# Redesigning a three-helix minibinder against a GreA/GreB family elongation factor

The target is a GreA/GreB family elongation factor from Savagea, and the sequence used here may cover only one domain of it. Proteins of this family act on RNA polymerase during transcription.

Target sequence: MDRIIQLTKEGKRELENELLILENDILKKSQQKVKQARGFCDFSEDPVYAQYLEESFEVREKIEKLKALLTQIEVIEPTNDGIAQLGTYVDILEDGESEVETYQLVHSLEADIERNKLSVDSPLGQQLLGRRVGDVFVFYDNEFEVKEIRIKSKA

Starting binder, 68 residues: SESRRLFRMLRFLLRRAMHIGPGSPEIRRLAEEAERVLRRLRPLRRSPEYRRAYSGYRAIREAIRRAQ

This is the structural model for those sequences.
Amino acid sequence: MDRIIQLTKEGKRELENELLILENDILKKSQQKVKQARGFCDFSEDPVYAQYLEESFEVREKIEKLKALLTQIEVIEPTNDGIAQLGTYVDILEDGESEVETYQLVHSLEADIERNKLSVDSPLGQQLLGRRVGDVFVFYDNEFEVKEIRIKSKA
Amino acid sequence: SESRRLFRMLRFLLRRAMHIGPGSPEIRRLAEEAERVLRRLRPLRRSPEYRRAYSGYRAIREAIRRAQ
Repeated sequence: MDRIIQLTKEGKRELENELLILENDILKKSQQKVKQARGFCDFSEDPVYAQYLEESFEVREKIEKLKALLTQIEVIEPTNDGIAQLGTYVDILEDGESEVETYQLVHSLEADIERNKLSVDSPLGQQLLGRRVGDVFVFYDNEFEVKEIRIKSKA
Repeated sequence: SESRRLFRMLRFLLRRAMHIGPGSPEIRRLAEEAERVLRRLRPLRRSPEYRRAYSGYRAIREAIRRAQ
């Protein structure tokens, strides 16, 4: 039995959009390069033709891997019960700071520190799972307080 | 100001290290970059912000060592 991967709705949509771009744009462009190179040089031993053929093959493999991944995905939506869980947005405040940090708890496939998407499997994600507003914890010798838990991002 | 930028950079480096965990090969590079920023902030080493960051940095280095 293949593993079920639980993603946010947005996370699945992003992967689906990546697949569309691969199939409808990138693959077609790679195939056009092969076709044009073959039209000028009909021999498979041509280095330029061989390069384009390999690039097209790599795109097809990426597409097949992404399609397979998508069959394993179950979309989850968090319960609005005040408990930090997959899909929730959590505001934490480090002791001594005036501004909260907001993280969305996500599956590792969606993890993106630049967008504050925090893997539930990460050390910090594990600290946040199951917590409620007002909980205090110490992480790498720094004290944090959970200030807010939401099921929707802020506007 | 230069010191505000350095503290923001330091916090970013430390948070990234905290997110990826001590078993990742990349955490050493992040810790080394954080150390370089800490050296530039040394004139402010008595400030509460520096002391908190330094404590977090030390805890990360300890976690890396234990993960060896």

The structures and the effects on binding described below were all computed by a structure prediction model; none was measured in a laboratory.

## The site

The modelled site on the target has two characters. One part is acidic, with Glu94, Glu97 and Glu101 close together and Glu114 further along. The other is largely hydrophobic and aromatic: Ile113, Leu118, Leu124, Phe139, Tyr140 and Phe144.

The binder meets it with helices 1 and 3. On helix 1, Arg11 and Arg15 form salt bridges with the acidic cluster, Arg16 pairs with Glu114, and Met18 and His19 lie against hydrophobic residues. On helix 3, Arg52 pairs with Glu97, while Ala59 and Ile60 rest on Tyr140. The starting design served as the first current lead.

## R16S + I60L

R16S + I60L, binder against the target: a large predicted regression from the current lead, which stayed in place. Arg16, on helix 1, had packed against the target's Ile113 and formed a salt bridge with its Glu114. Ile60, on helix 3, had packed on Tyr140. The model could not place this variant with confidence, so there are no new contacts to read. Serine is short and uncharged, so losing the Glu114 salt bridge may have contributed, but the pair doesn't show which substitution did the harm.

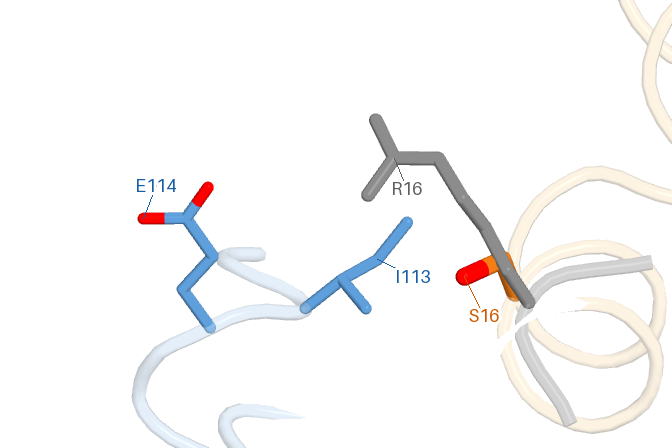
Close-up of R16S, with the old side chain in gray, the new one in orange and the target's Ile113 and Glu114 in blue. The close-ups each come from a single predicted structure, whose polar contacts are dashed; only those that persist from model to model count as bonds in the text.

## R11K + A63R

With R11K + A63R made, recognition of the target was predicted to deteriorate sharply, and the lead was kept. Arg11, on helix 1, had formed salt bridges with the target's Glu94, Glu97 and Glu101. Ala63, on helix 3, had only grazed Tyr140. Lysine keeps the positive charge at position 11, so charge alone doesn't explain the result. Arginine at 63 brought a long, charged side chain to a spot held by a very small one, which may have been hard to accommodate. With no reliable pose, the two effects can't be separated.

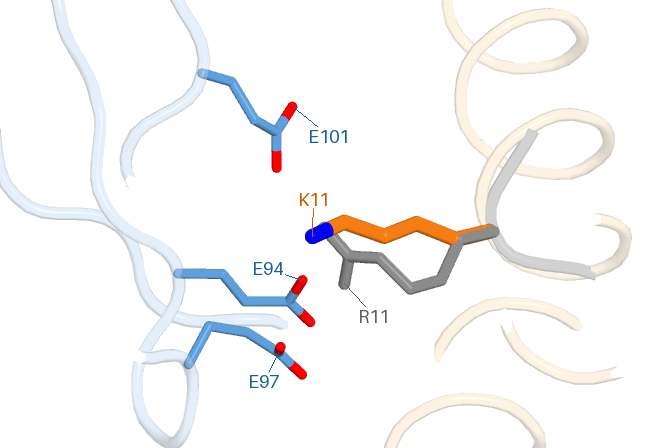
Close-up of R11K, with the variant laid onto the earlier design's pose and the target's Glu94, Glu97 and Glu101 drawn.

## E49R

E49R in the binder, when compared with the current lead, produced plainly tighter predicted binding and became the new lead. Position 49 is on helix 3, where the binder's glutamate had sat near the target's Glu97, like charge facing like. Arginine reversed the sign and formed a salt bridge with Glu97. Elsewhere, the backbone of the binder's Arg52 gained a hydrogen bond to Asn142. The likeliest reason for the gain is that a repulsion was exchanged for an attraction.

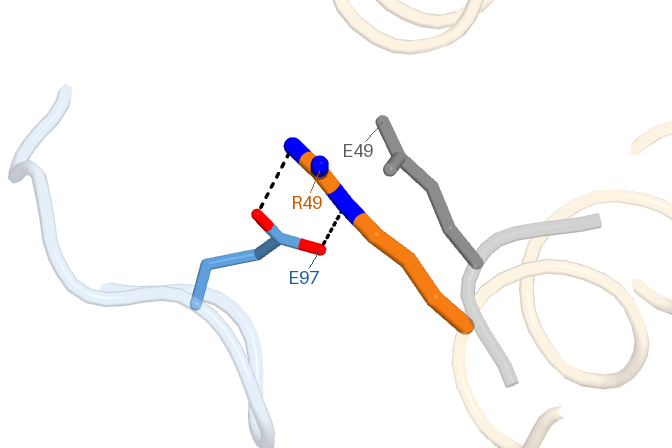
Close-up of E49R beside the target's Glu97.

## M18L + H19R

M18L + H19R, binder against the target: a large predicted regression from the current lead, so neither substitution was carried forward. These neighbours sit on helix 1. Met18 had packed on the target's Phe139 and Tyr140; Leu18 kept both and added Pro123, plus a backbone-to-backbone hydrogen bond with Leu124. His19 had packed on Tyr103, Ile113, Leu118 and Leu124; Arg19 formed salt bridges with Glu94 and Glu101 and a hydrogen bond to Tyr103.

The local list looks richer, yet the whole pose shifted. Arg11 lost its salt bridge with Glu101 and its packing on Glu97, and Arg15 lost its packing on Glu101. Perhaps the new arginine competed for acids that the binder was already using.

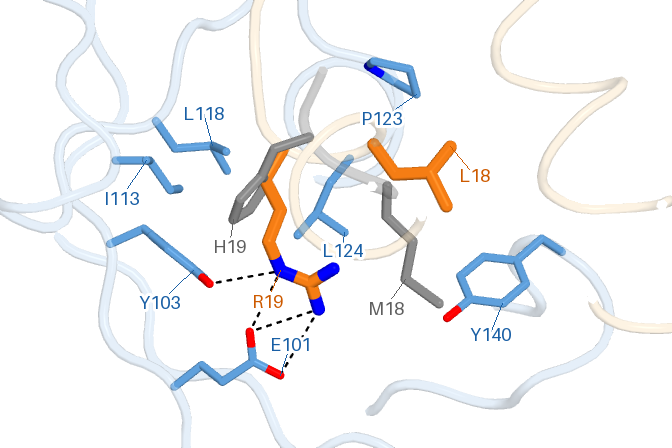
Close-up of M18L and H19R, with the target's Glu101, Tyr103, Ile113, Leu118, Pro123, Leu124 and Tyr140 drawn.

## G56S

With G56S made, recognition of the target was predicted to deteriorate, plainly though not drastically, and the lead held. Gly56, on helix 3, had come only marginally near the target's Tyr140 and Asn142. The serine side chain made a hydrogen bond to the backbone of Tyr140, and Ala63 now packed on that tyrosine. Against this, Arg52's backbone lost its hydrogen bond to Asn142 and Ala59 lost its packing on Asp141. Even a small added side chain may have disturbed this close stretch of helix.

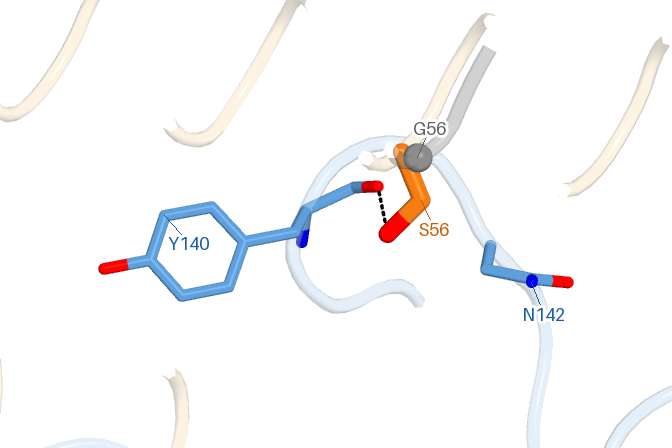
Close-up of G56S, with the target's Tyr140 and Asn142 drawn.

## R11Q + P22V

R11Q + P22V in the binder, when compared with the current lead, produced much looser predicted binding, and both were dropped. Arg11 had its salt bridges with the target's Glu94, Glu97 and Glu101; Pro22, in a loop, had hardly any contact with Tyr140. The model again gave no trustworthy placement. Glutamine is polar but uncharged, so it can't replace those salt bridges, a plausible cause of the loss. The contribution of P22V remains unknown.

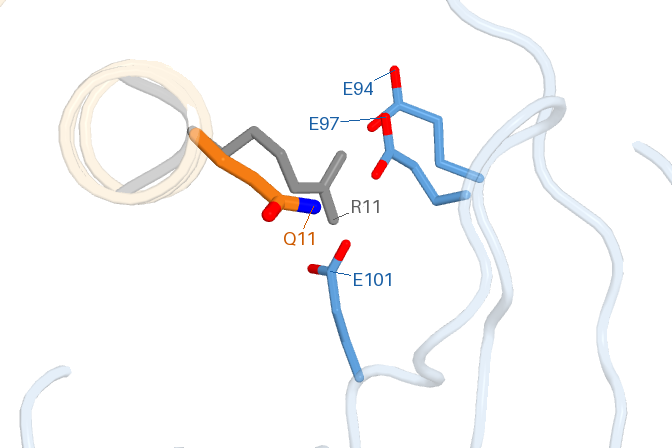
Close-up of R11Q, with the variant laid onto the earlier design's pose and the target's Glu94, Glu97 and Glu101 drawn.

## S47V

S47V, binder against the target: a large predicted regression from the current lead, which was retained. Residue 47 lies in a loop of the binder, and neither the serine nor the valine had a steady contact with the target. The interface therefore doesn't explain the drop. An effect on the binder's own fold is possible, but nothing in the contacts demonstrates it.

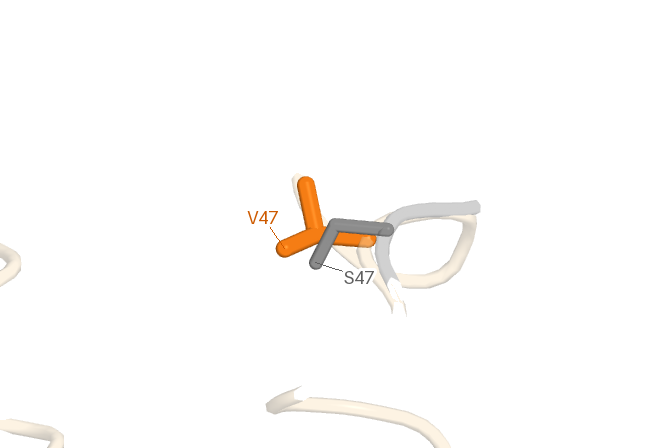
Close-up of S47V, where no target residue is close enough to be drawn.

## R49F

With R49F made, recognition of the target was predicted to deteriorate plainly, so Arg49 stayed. In the lead, this helix 3 residue formed a salt bridge with the target's Glu97. Phenylalanine still packed on Glu97 but carried no charge to pair with it. As this was a single substitution, it supports the view that position 49 benefits from positive charge, and not simply from the removal of the original glutamate.

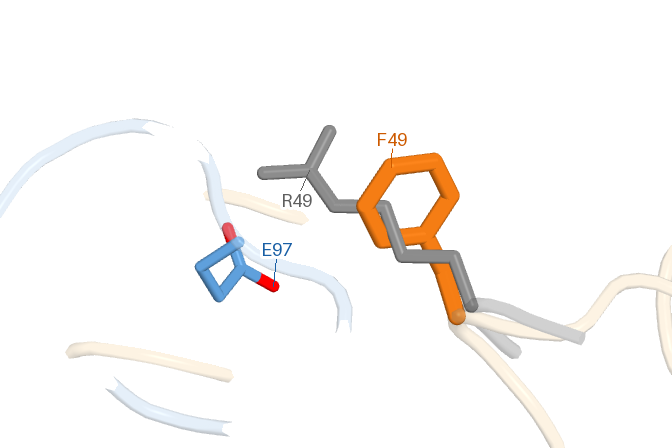
Close-up of R49F beside the target's Glu97.

## R16Q + A63S

R16Q + A63S in the binder, when compared with the current lead, produced much looser predicted binding, and the lead was unchanged. Arg16 had held a salt bridge with the target's Glu114; Gln16 packed on Ile113 instead. Ser63, like Ala63 before it, made only marginal contact with Tyr140. Arg11 gained packing on Glu101, but Arg52's backbone lost its hydrogen bond to Asn142. Glutamine gave up the charge and set a polar side chain against a hydrophobic isoleucine, which may have been a poor trade. The share due to A63S can't be told.

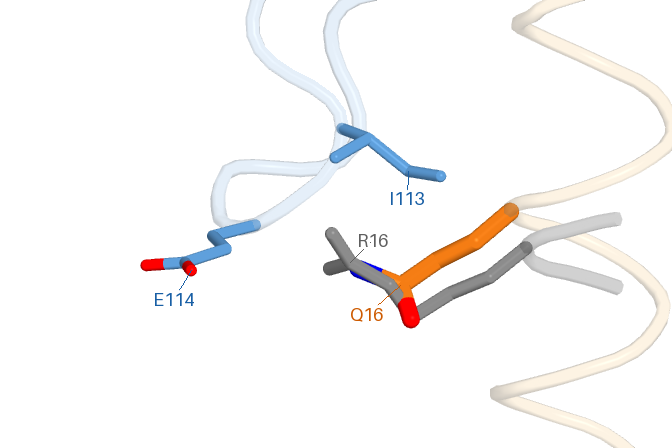
Close-up of R16Q, with the target's Ile113 and Glu114 drawn.

## H19E + G56N

H19E + G56N, binder against the target: a large predicted regression from the current lead, with neither kept. His19 had packed on the target's Tyr103, Ile113, Leu118 and Leu124, while Gly56 sat at the edge of contact with Tyr140 and Asn142. No dependable pose emerged. A negative charge at 19 suits neither the hydrophobic residues there nor the nearby acidic cluster, and asparagine at 56 is bulkier than glycine. Either could have contributed.

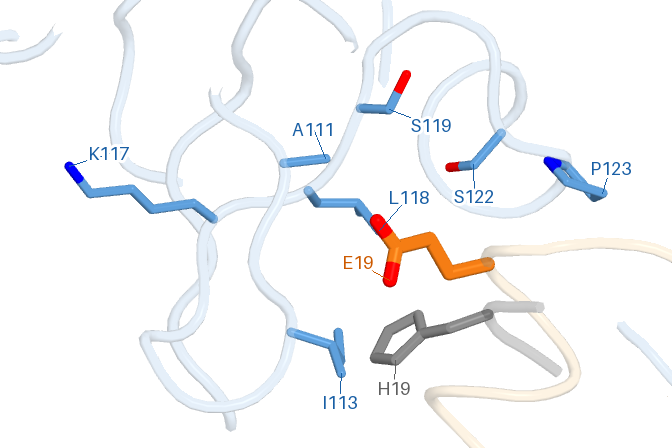
Close-up of H19E, with the target's Ala111, Ile113, Lys117, Leu118, Ser119, Ser122 and Pro123 drawn.

## H19Q + I20V

With H19Q + I20V made, recognition of the target was predicted to improve plainly, and the variant became the new lead. Gln19 kept the packing on the target's Ile113 and Leu118 but lost that on Tyr103 and Leu124. Val20, next along helix 1, had only slight contact with Ile113 and Pro123.

The gains appeared around them: Met18 formed a backbone-to-backbone hydrogen bond with Leu124 and packed on Phe144, and Ala63 packed on Tyr140. A slightly better seating of the helix would fit these changes, though the pair doesn't reveal which substitution mattered more.

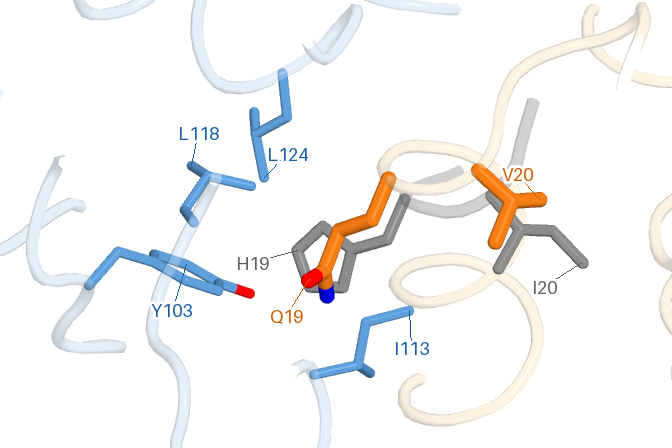
Close-up of H19Q and I20V, with the target's Tyr103, Ile113, Leu118 and Leu124 drawn.

## F12W

F12W in the binder, when compared with the current lead, produced roughly equivalent predicted binding, so it was not adopted. Phe12, on helix 1, had no steady contact with the target, and Trp12 only skimmed Glu114. One large aromatic replaced another at the margin of the interface, which fits the small effect.

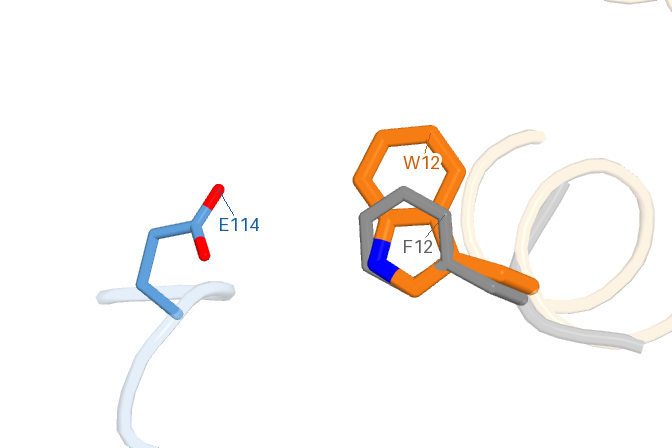
Close-up of F12W, with the target's Glu114 drawn.

## A63K

A63K, binder against the target: a large predicted regression from the current lead, and Ala63 remained. Both alanine and lysine packed on the target's Tyr140, so that contact doesn't account for the drop. Met18 did lose its packing on Phe144. A long, charged side chain may simply fit poorly where a small one had sat.

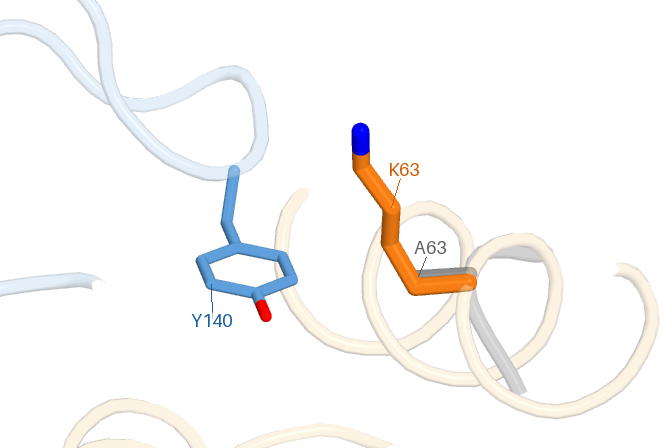
Close-up of A63K beside the target's Tyr140.

## R15N + R49H

With R15N + R49H made, recognition of the target was predicted to deteriorate severely, and both arginines were kept. Arg15, on helix 1, had formed salt bridges with the target's Glu94 and Glu101 and packed on Glu101 and Phe144. Arg49 had paired with Glu97. The variant had no confident placement. Asparagine is neutral and histidine a less dependable positive charge than arginine, so weakened pairing with the acidic cluster is a reasonable inference, but not one that can be assigned to either position.

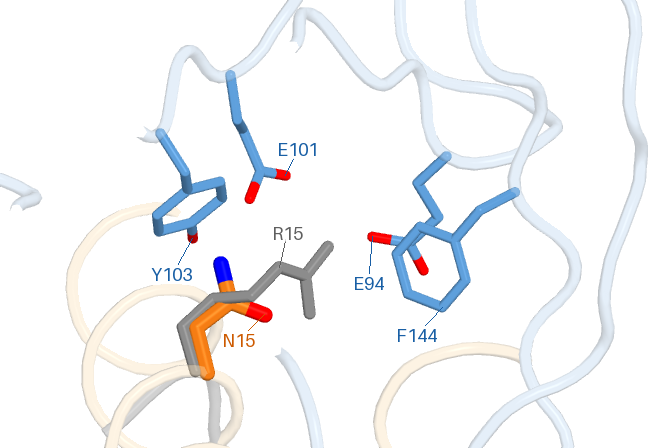
Close-up of R15N, with the variant laid onto the earlier design's pose and the target's Glu94, Glu101, Tyr103 and Phe144 drawn.

## A59G + A63S

A59G + A63S in the binder, when compared with the current lead, produced far looser predicted binding, and the lead stood. On helix 3, Ala59 had packed on the target's Tyr140 and Asp141, and Ala63 on Tyr140. The model lost its confident pose. Glycine removes the methyl group that alanine offers and also tends to loosen helices, so A59G may have hurt in two ways, but the pair leaves the cause shared.

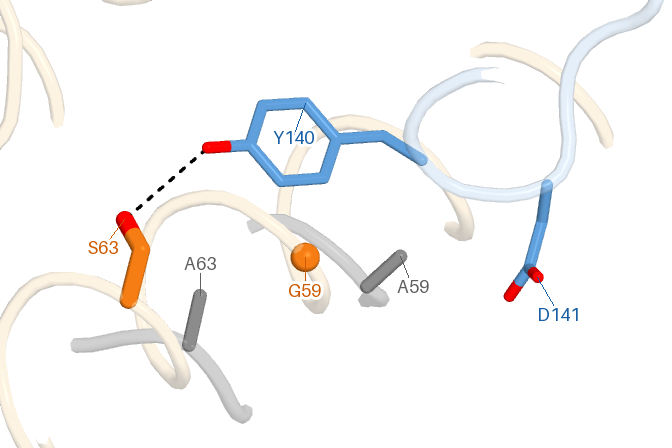
Close-up of A59G and A63S, with the target's Tyr140 and Asp141 drawn.

## F12W + R16V

F12W + R16V, binder against the target: a plain predicted improvement on the current lead, and both were carried forward. Trp12 again only skimmed the target's Glu114. Val16 gave up Arg16's salt bridge with Glu114 but kept the packing on Ile113, and Gln19 moved its packing from Ile113 to Leu124.

F12W alone had changed little on this same lead, so the gain probably came from R16V, or from the two together. A hydrophobic valine suits Ile113, which may have outweighed the lost salt bridge.

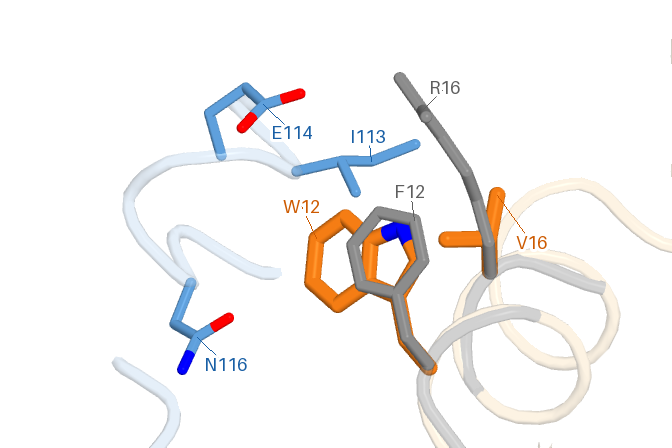
Close-up of F12W and R16V, with the target's Ile113, Glu114 and Asn116 drawn.

## The overall best design

That last variant finished as the overall best, predicted to bind far better than the starting design. It carries F12W, R16V, H19Q, I20V and E49R.

Final binder: SESRRLFRMLRWLLRVAMQVGPGSPEIRRLAEEAERVLRRLRPLRRSPRYRRAYSGYRAIREAIRRAQ

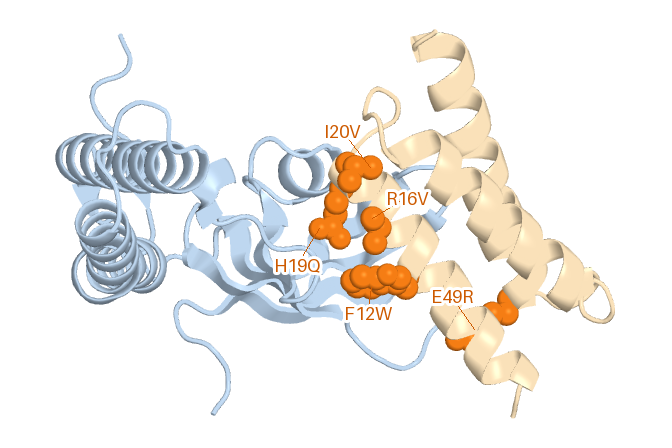
The whole final complex, with the target in pale blue, the binder in pale orange and the side chains that differ from the start shown as orange spheres.

## What this target wants from a binder

The predictions favor positive charge facing the target's Glu94, Glu97 and Glu101. In the final model, Arg11, Arg15, Arg49 and Arg52 all form salt bridges there. Position 49 has the clearest evidence: arginine beat both glutamate and phenylalanine in single substitutions. Replacements at 11 and 15 fared badly, but always with a second change, and Arg52 was never varied.

Along the hydrophobic side, the predictions favor side chains that pack without adding charge. Valine at 16 looks well matched to Ile113, while serine and glutamine there appeared only in failing pairs. At 19, glutamine was part of a successful pair, whereas arginine and glutamate were part of unsuccessful ones. Met18 covers Phe139, Tyr140 and Phe144, and its one replacement, leucine, was tested only alongside H19R.

Near Tyr140, helix 3 seems to need small residues. Lysine at 63 was strongly disfavored by itself, and serine at 56 was plainly worse than glycine. Ala59 and Ile60 also pack on Tyr140, though their substitutions were never isolated.

The things to avoid, then, are negative charge facing the acidic cluster, bulk or charge where helix 3 runs close to Tyr140, and the assumption that more contacts mean better binding. S47V adds a caution: a residue that never touches the target can still matter to the prediction.